Researcher: The target is the flagellar rod protein FlaI from Pseudoalteromonas: MSGELDKLADYLEDLEAHCVAGELDKAETTLSKLDVSLRSIFSNTALNLSEQQVQYLQNCYTNIVDLNAKLQMQKADVTSQLSKHMGNQKKINAYKSI

The starting antibody Fv, with heavy (HC) and light (LC) chains each numbered sequentially, is: VH: EVQLVESGGGLVQPGGSLKLSCAASGFTFSYLSMHWVRQASGKGLEWVGRIKSKEFKLATAYAASMRGRLTISRDDSKNTAFLQMNSLKSDDTAMYYCVIIPGIGFSQWGQGTLVTVSS VL: DIVMTQSPLSLSVTPGEPASISCRSSQSLLFSEGTNYLEWYLQKPGQSPQPLIYLASSRASGVPDRFSGSGSGTDFTLKIIRVEAEDAGTYYCMQTLQVPYTFGQGTRLEIK

Predicted starting complex, target first:
């Protein structure tokens, strides 16, 4: 039990570090593993979770939602910058064909 | 590029104390756990302990052989982790490495700092 | 604590021939999300360990494709399909499923 919560902490550390560093593919991979792990913990009927452990998991879920929102914003920023670059290249190419 | 540079090793007498440092660069140090691993000359590798990020209350864990003699700490403003060793014995003589061990991805190791405990 | 056991402890290989190193854990290293938390390292004399394989089968950056990792649960294998002189050193497995993290005893690979 405490070993699983410890590993979840490692995943949350990874996720935040990847988001801050702009490593979006690694952040998405980490988020996917976190989701599977949390679903597994909540579906395990053999686990006898204390109120403190439930609160810890609820806090993890809140942090994951927040970090996922940050990840989506970072992806949107990258997409916007690529669109601006592609748009500028199209304008230049159109000008040259005149 | 990730870089981890250990320092503070040296010669110390049995019963003495030593504080090792690990200076980190090229990544977001404050968000990650930091680990210490040691290796006696001609021997295998032994995990010593780790400290989690501030978000996880700087939680520490230690190998049983080291419990009660070590304190791992960190200063995120200096991107530095520390290993305080007390009551040193001759069998603590080893190369000490700081290591990042992510949940996903491969570990990143420093070059090590040598601690020699001898009279 | 999870005990990691390597075999063989020593291996002598002719250049160009394959090598295989086994690592067994006293407990399953398979975590709830389907990942095996096992790493492989090579340590050359006088150097820090360098990562080869993480998550049982993923090659670390810059590692040649002649290195492969396989296995799940408690039984893991590192394979080198054509050993080269630069592959000499000591190979370690490590579990990162739960603290205290633990290493195998090492396998010394010599090149004839």
């Amino acid at each position: 039990m405490s070993g699983e919560l410890d590993k979840l902490a490692d995943y949350l550390e990874d996720l935040e570090a990847h988001c801050v560093a702009g490593e979006l593919d690694k952040a998405e991979t980490t988020l996917s593993k976190l989701d599977v792990s949390l679903r597994s913990i909540f579906s395990n009927t053999a686990l006898n979770l204390s109120e403190q452990q439930v609160q810890y998991l609820q806090n993890c879920y809140t942090n994951i939602v927040d970090l996922n929102a940050k990840l989506q914003m970072q992806k949107a920023d990258v997409t916007s910058q690529l669109s601006k670059h592609m748009g500028n290249q199209k304008k230049i190419n159109a000008y040259k064909s005149i | 590029e990730v870089q981890l540079v250990e320092s503070g090793g040296g010669l110390v007498q049995p019963g003495g104390s030593l504080k090792l440092s690990c200076a980190a660069s090229g990544f977001t140090f404050s968000y990650l756990s930091m680990h210490w691993v040691r290796q006696a000359s001609g021997k295998g590798l032994e995990w010593v302990g780790r400290i989690k990020s501030k978000e996880f209350k700087l939680a520490t864990a230690y190998a049983a052989s080291m419990r009660g003699r070590l304190t791992i700490s960190r200063d995120d403003s200096k991107n530095t982790a520390f290993l305080q060793m007390n009551s040193l014995k001759s069998d603590d003589t080893a190369m000490y490495y700081c290591v990042i061990i992510p949940g996903i991805g491969f570990s990143q190791w420093g070059q090590g700092t040598l601690v020699t405990v001898s009279s | 604590d999870i005990v990691m056991t390597q075999s063989p402890l020593s291996l002598s290989v002719t250049p160009g021939e394959p090598a295989s190193i086994s690592c067994r854990s006293s407990q399953s290293l398979l975590f709830s999300e389907g990942t095996n938390y096992l790493e492989w390292y090579l340590q050359k004399p006088g150097q820090s360990p360098q990562p080869l394989i993480y998550l049982a089968s993923s090659r670390a950056s810059g590692v040649p494709d002649r290195f492969s990792g396989s296995g799940s649960g408690t039984d893991f294998t590192l394979k080198i399909i054509r050993v080269e002189a630069e592959d000499a050193g000591t190979y370690y497995c490590m579990q990162t499923l739960q603290v205290p993290y633990t290493f195998g005893q090492g396998t010394r690979l010599e090149i004839k």

Modeller: Every structure and binding outcome here is computed rather than measured.

Researcher: In round one, how does HC L32V with LC Y101M rank against the starting design?

Modeller: Far below it in predicted binding, with no reliable pose. HC L32 normally rests on target E13 and A17, while LC Y101 grazes target K7 and D10. Shortening the leucine may loosen that packing, but either substitution could be responsible.

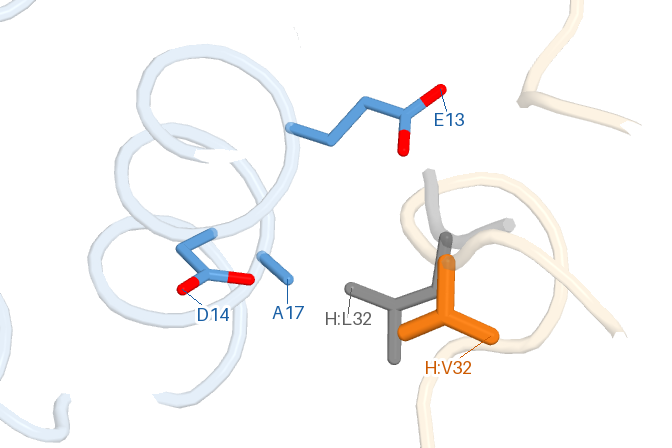
HC L32V is overlaid on the earlier pose by target E13, D14 and A17, with the old side chain gray, the new orange and target residues blue. The close-ups each come from a single predicted structure, whose polar contacts are dashed; a bond that most other predictions lack is treated as absent in the text.

Researcher: Is HC P102L with LC F31Y deleterious?

Modeller: Yes, severely, in the prediction. HC P102 only brushes target D14, and LC F31 lies against target E4, K7 and Y11. The variant finds no convincing placement, so contacts cannot show whether the lost proline or the added hydroxyl matters.

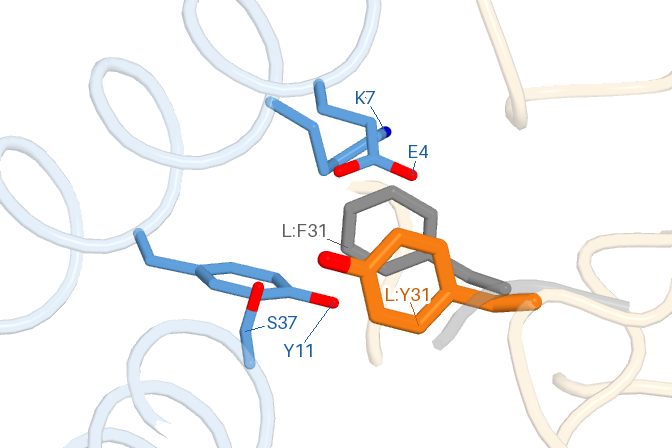
LC F31Y is overlaid on the earlier pose near target E4, K7 and Y11.

Researcher: Could HC S33D weaken the interaction?

Modeller: Yes, it is expected to. The serine, in CDR-H1, hydrogen-bonds to target E13 through both backbone and side chain. Aspartate would probably repel that glutamate, and the antibody adopts a different pose, where HC D33 lies near another acid, target D66.

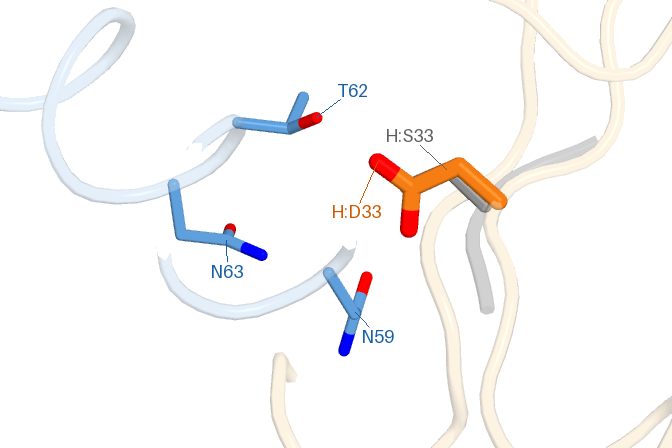
HC S33D is shown near target N59, T62 and N63, with the old binder overlaid on the new pose.

Researcher: Is the interaction likely to be reinforced by HC K52R?

Modeller: Yes, likely reinforced. The CDR-H2 lysine forms salt bridges with target D6 and D10, hydrogen-bonds to the D6 backbone and packs against A9. Arginine keeps all that and also pairs with target E13, plausibly because its broad guanidinium spans more of this acidic helix face. This becomes the working design.

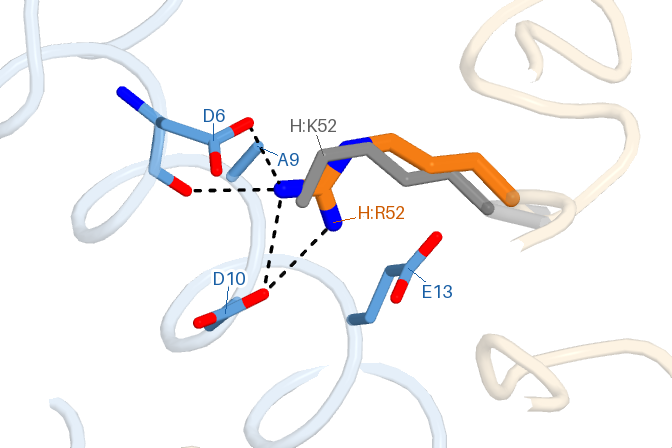
HC K52R is shown with target D6, A9, D10 and E13.

Researcher: Does HC R52L cost us anything?

Modeller: Yes, a great deal of predicted binding, and no dependable pose remains. Leucine can form none of arginine's salt bridges to target D6, D10 and E13, which suggests they anchor the complex.

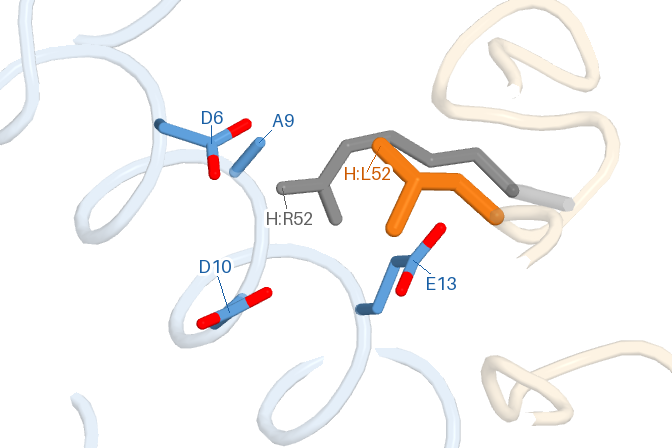
HC R52L is overlaid on the earlier pose beside target D6, D10 and E13.

Researcher: Where does HC S53R with LC E33L rank against the working design?

Modeller: Far below it, with the modelled placement uncertain. HC S53 normally hydrogen-bonds to target E13, and LC E33 to target Y11. Arginine may crowd the first site, and leucine cannot make the second bond, but their effects are inseparable here.

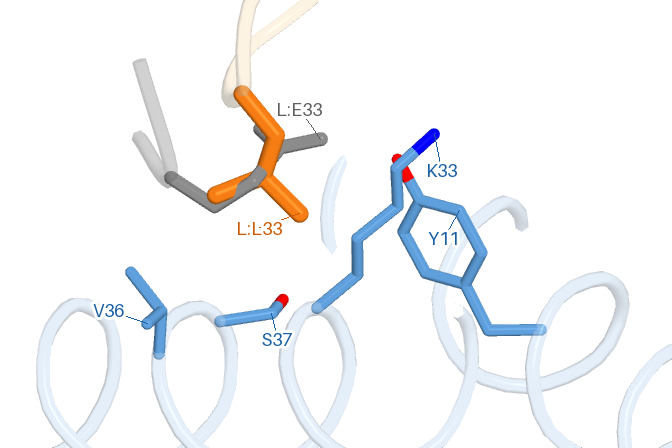
LC E33L is shown with target Y11, K33, V36 and S37.

Researcher: Is HC S33Y harmful to binding?

Modeller: Yes, it is predicted to be very harmful, leaving no credible pose. The ring probably cannot fit where serine meets target E13. Taken with the aspartate result, this suggests the position needs a small, neutral hydrogen-bond donor.

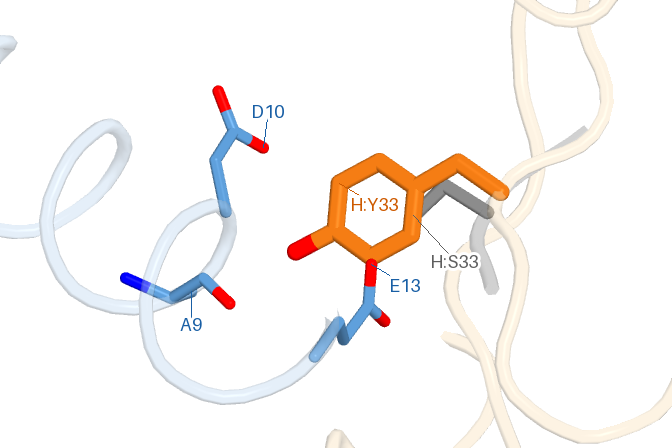
HC S33Y is overlaid on the earlier pose near target A9, D10 and E13.

Researcher: Could LC F31H weaken it?

Modeller: Unlikely; predicted binding stays similar. Histidine preserves the CDR-L1 ring's packing on target E4 and K7 and adds a hydrogen bond to E4. Nearby, LC S32 gains hydrogen bonds to target E4 and S40, and LC E33 a salt bridge to target K33. These bring no clear benefit, so phenylalanine stays.

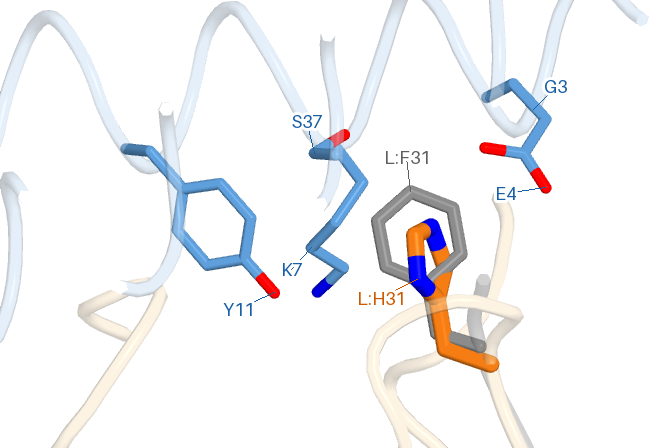
LC F31H is shown with target E4, K7 and Y11.

Researcher: Would HC R50N with HC S53D strengthen the interaction?

Modeller: No, it is likely undermined badly, and the complex cannot be placed reliably. The pair removes HC R50's salt bridge to target D6 and puts an acid where HC S53 bonds to target E13. Both plausibly suit this negative surface poorly.

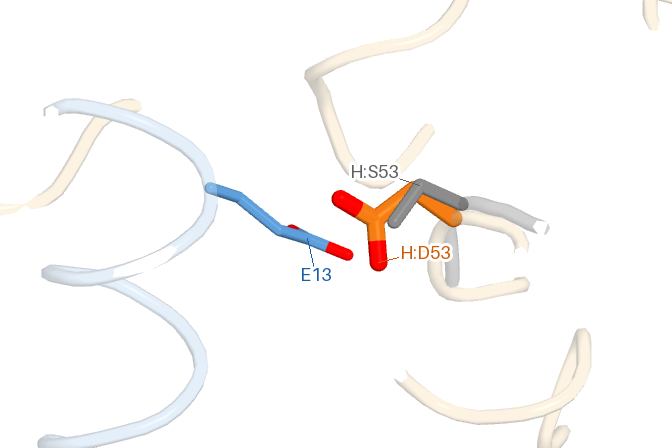
HC S53D is overlaid on the earlier pose beside target E13.

Researcher: Is there a cost to LC E33D with LC V99L?

Modeller: No, computed binding holds. The shorter aspartate keeps the hydrogen bond to target Y11 and contact with V36, though it loses packing on target K33. LC position 99 only skims target D6 with either side chain. Neither is carried forward.

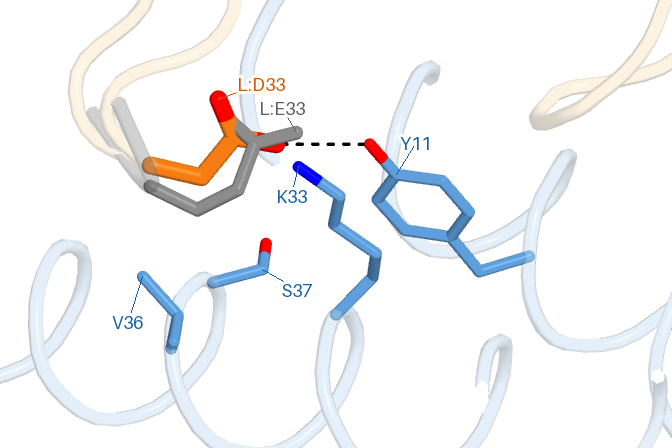
LC E33D is shown with target Y11, K33 and V36, with the old binder overlaid on the new pose.

Researcher: How should HC S53K be ranked?

Modeller: Below the working design in predicted binding. Lysine gains a salt bridge to target E16 but gives up serine's hydrogen bonds to E13. Neighbouring packing shifts too, with HC Y31 and L32 losing target A17. A close fit to target E13 seems to matter more here than complementary charge.

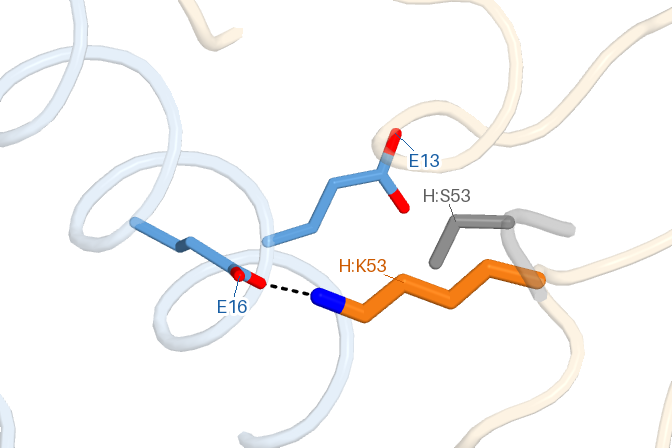
HC S53K is shown with target E13 and E16.

Researcher: Is HC R50G with HC I104Q deleterious?

Modeller: Yes, the predicted loss is large. Glycine gives up the salt bridge to target D6, and HC R52 loses its own bridge there. In CDR-H3, isoleucine packs on target Y11, T30 and K33 while its backbone bonds to D14; glutamine keeps only K33, adding a hydrogen bond to it. LC T35 loses its bond to that lysine. Either substitution could drive the decline.

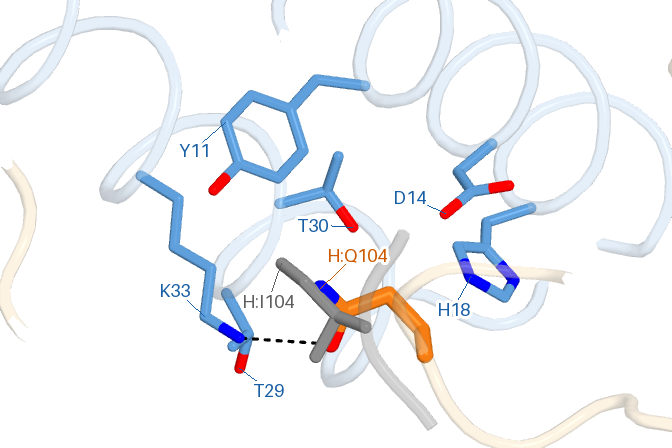
HC I104Q is shown with target Y11, D14, T30 and K33.

Researcher: Might HC Y31N weaken binding?

Modeller: Yes, it likely does. Tyrosine covers target E16, A17 and V20, whereas asparagine reaches only E16 and A17. The ring's hydrophobic contact with the valine appears worth keeping.

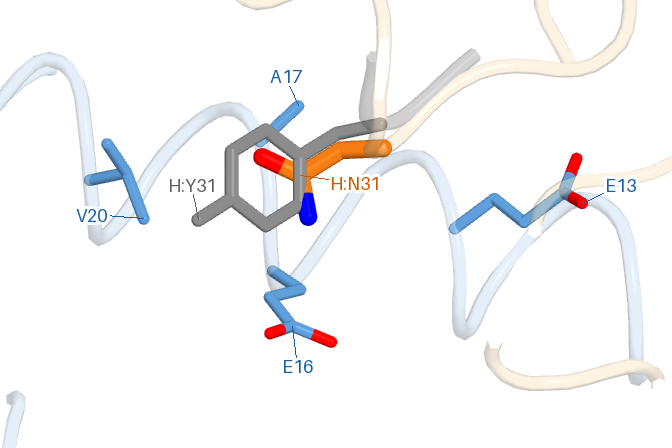
HC Y31N is shown with target E16, A17 and V20.

Researcher: Is HC F56Y with HC I104V likely to reinforce it?

Modeller: No, it is predicted to undermine it. Tyrosine retains packing on target A9, L12 and E13 but loses target Y56. Valine touches target T29 and K33, giving up Y11, T30 and the backbone bond to D14. The CDR-H3 losses look greater, though neither substitution is isolated.

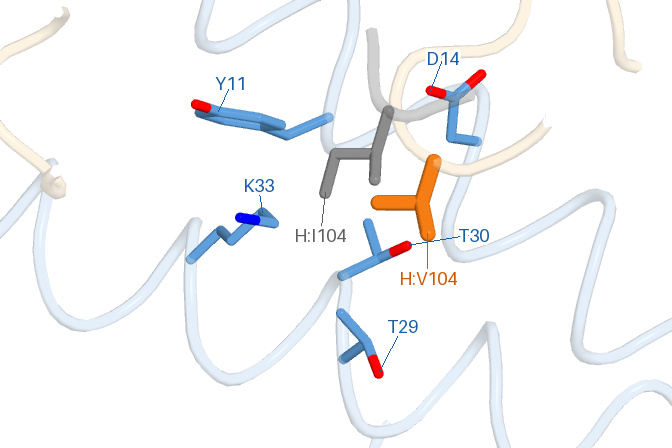
HC I104V is shown with target Y11, D14, T29, T30 and K33.

Researcher: Does HC E55R with LC S32F cost us anything?

Modeller: No, it gains predicted binding. HC E55 has no lasting contact, whereas arginine forms salt bridges with target E16 and D66, hydrogen-bonds to N63 and packs on L67, despite the like charge of target K70 nearby. LC S32 only brushes the surface; phenylalanine settles against hydrophobic target L5, I41 and L47, with a backbone bond to S40. LC F31 also trades target E4 for L8. Both substitutions look well matched, so neither takes sole credit, and both enter the working design.

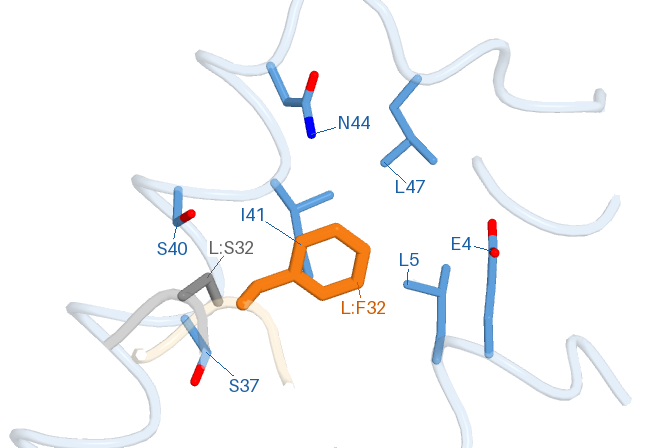
LC S32F is shown with target L5, S40, I41 and L47.

Researcher: Where does HC R52Y rank?

Modeller: Below the working design, by prediction. Tyrosine still packs on target A9, but the salt bridges to D6, D10 and E13 and the bond to the D6 backbone disappear. As with leucine, bulk apparently cannot replace positive charge.

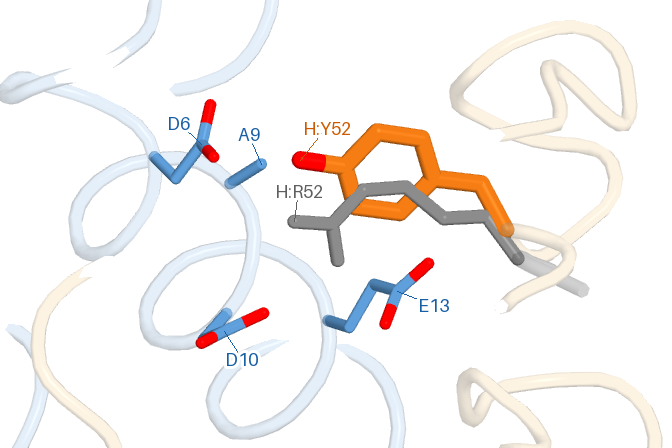
HC R52Y is shown with target D6, A9, D10 and E13.

Researcher: Is HC F56L deleterious?

Modeller: No, it is predicted to be about neutral. Leucine keeps contact with target A9 and E13 but loses L12, and LC Q98 loses target G3. An aromatic ring seems dispensable here, but with no gain, phenylalanine stays.

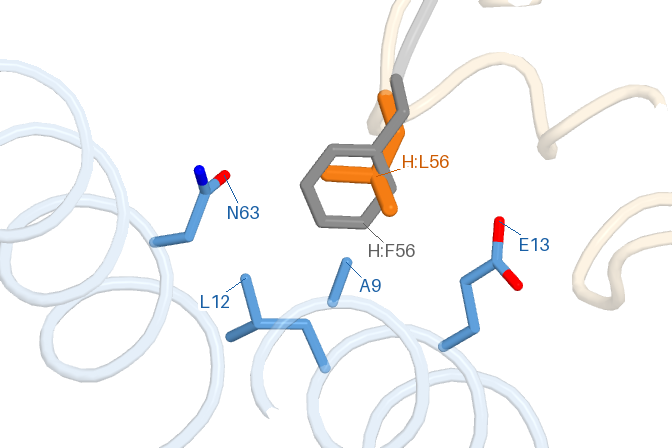
HC F56L is shown with target A9, L12 and E13.

Researcher: Which design is best overall?

Modeller: The one carrying HC K52R, HC E55R and LC S32F. Its predicted binding is far better than the start's, and its modelled interface is confident: VH: EVQLVESGGGLVQPGGSLKLSCAASGFTFSYLSMHWVRQASGKGLEWVGRIRSKRFKLATAYAASMRGRLTISRDDSKNTAFLQMNSLKSDDTAMYYCVIIPGIGFSQWGQGTLVTVSS VL: DIVMTQSPLSLSVTPGEPASISCRSSQSLLFFEGTNYLEWYLQKPGQSPQPLIYLASSRASGVPDRFSGSGSGTDFTLKIIRVEAEDAGTYYCMQTLQVPYTFGQGTRLEIK

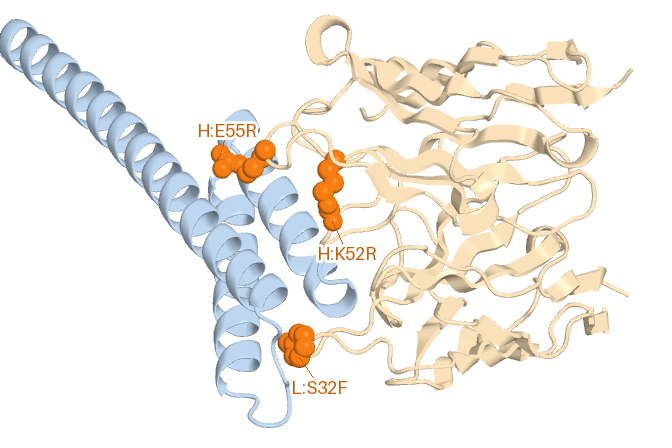
The final complex shows the target in pale blue and the binder in pale orange, with side chains that differ from the start as orange spheres.

Researcher: What does this target want from a binder?

Modeller: The predictions favor well-placed positive charge against its acidic face, most clearly arginine at HC 52 for target D6, D10 and E13. They also favor small serines at HC 33 and 53 to hydrogen-bond with target E13, and tyrosine at HC 31 to cover target V20.

On evidence from paired substitutions only, they favor arginine at HC 50 for target D6, arginine at HC 55 for target E16 and D66, isoleucine at HC 104 against target Y11 and K33, and phenylalanine at LC 32 on the target's L5, I41 and L47 patch. There is modelled room for histidine at LC 31, aspartate at LC 33 and leucine at HC 56.

Avoid removing the charge at HC 52, shrinking HC Y31, or putting acidic or bulky side chains at the serines facing target E13, even when a new salt bridge is on offer.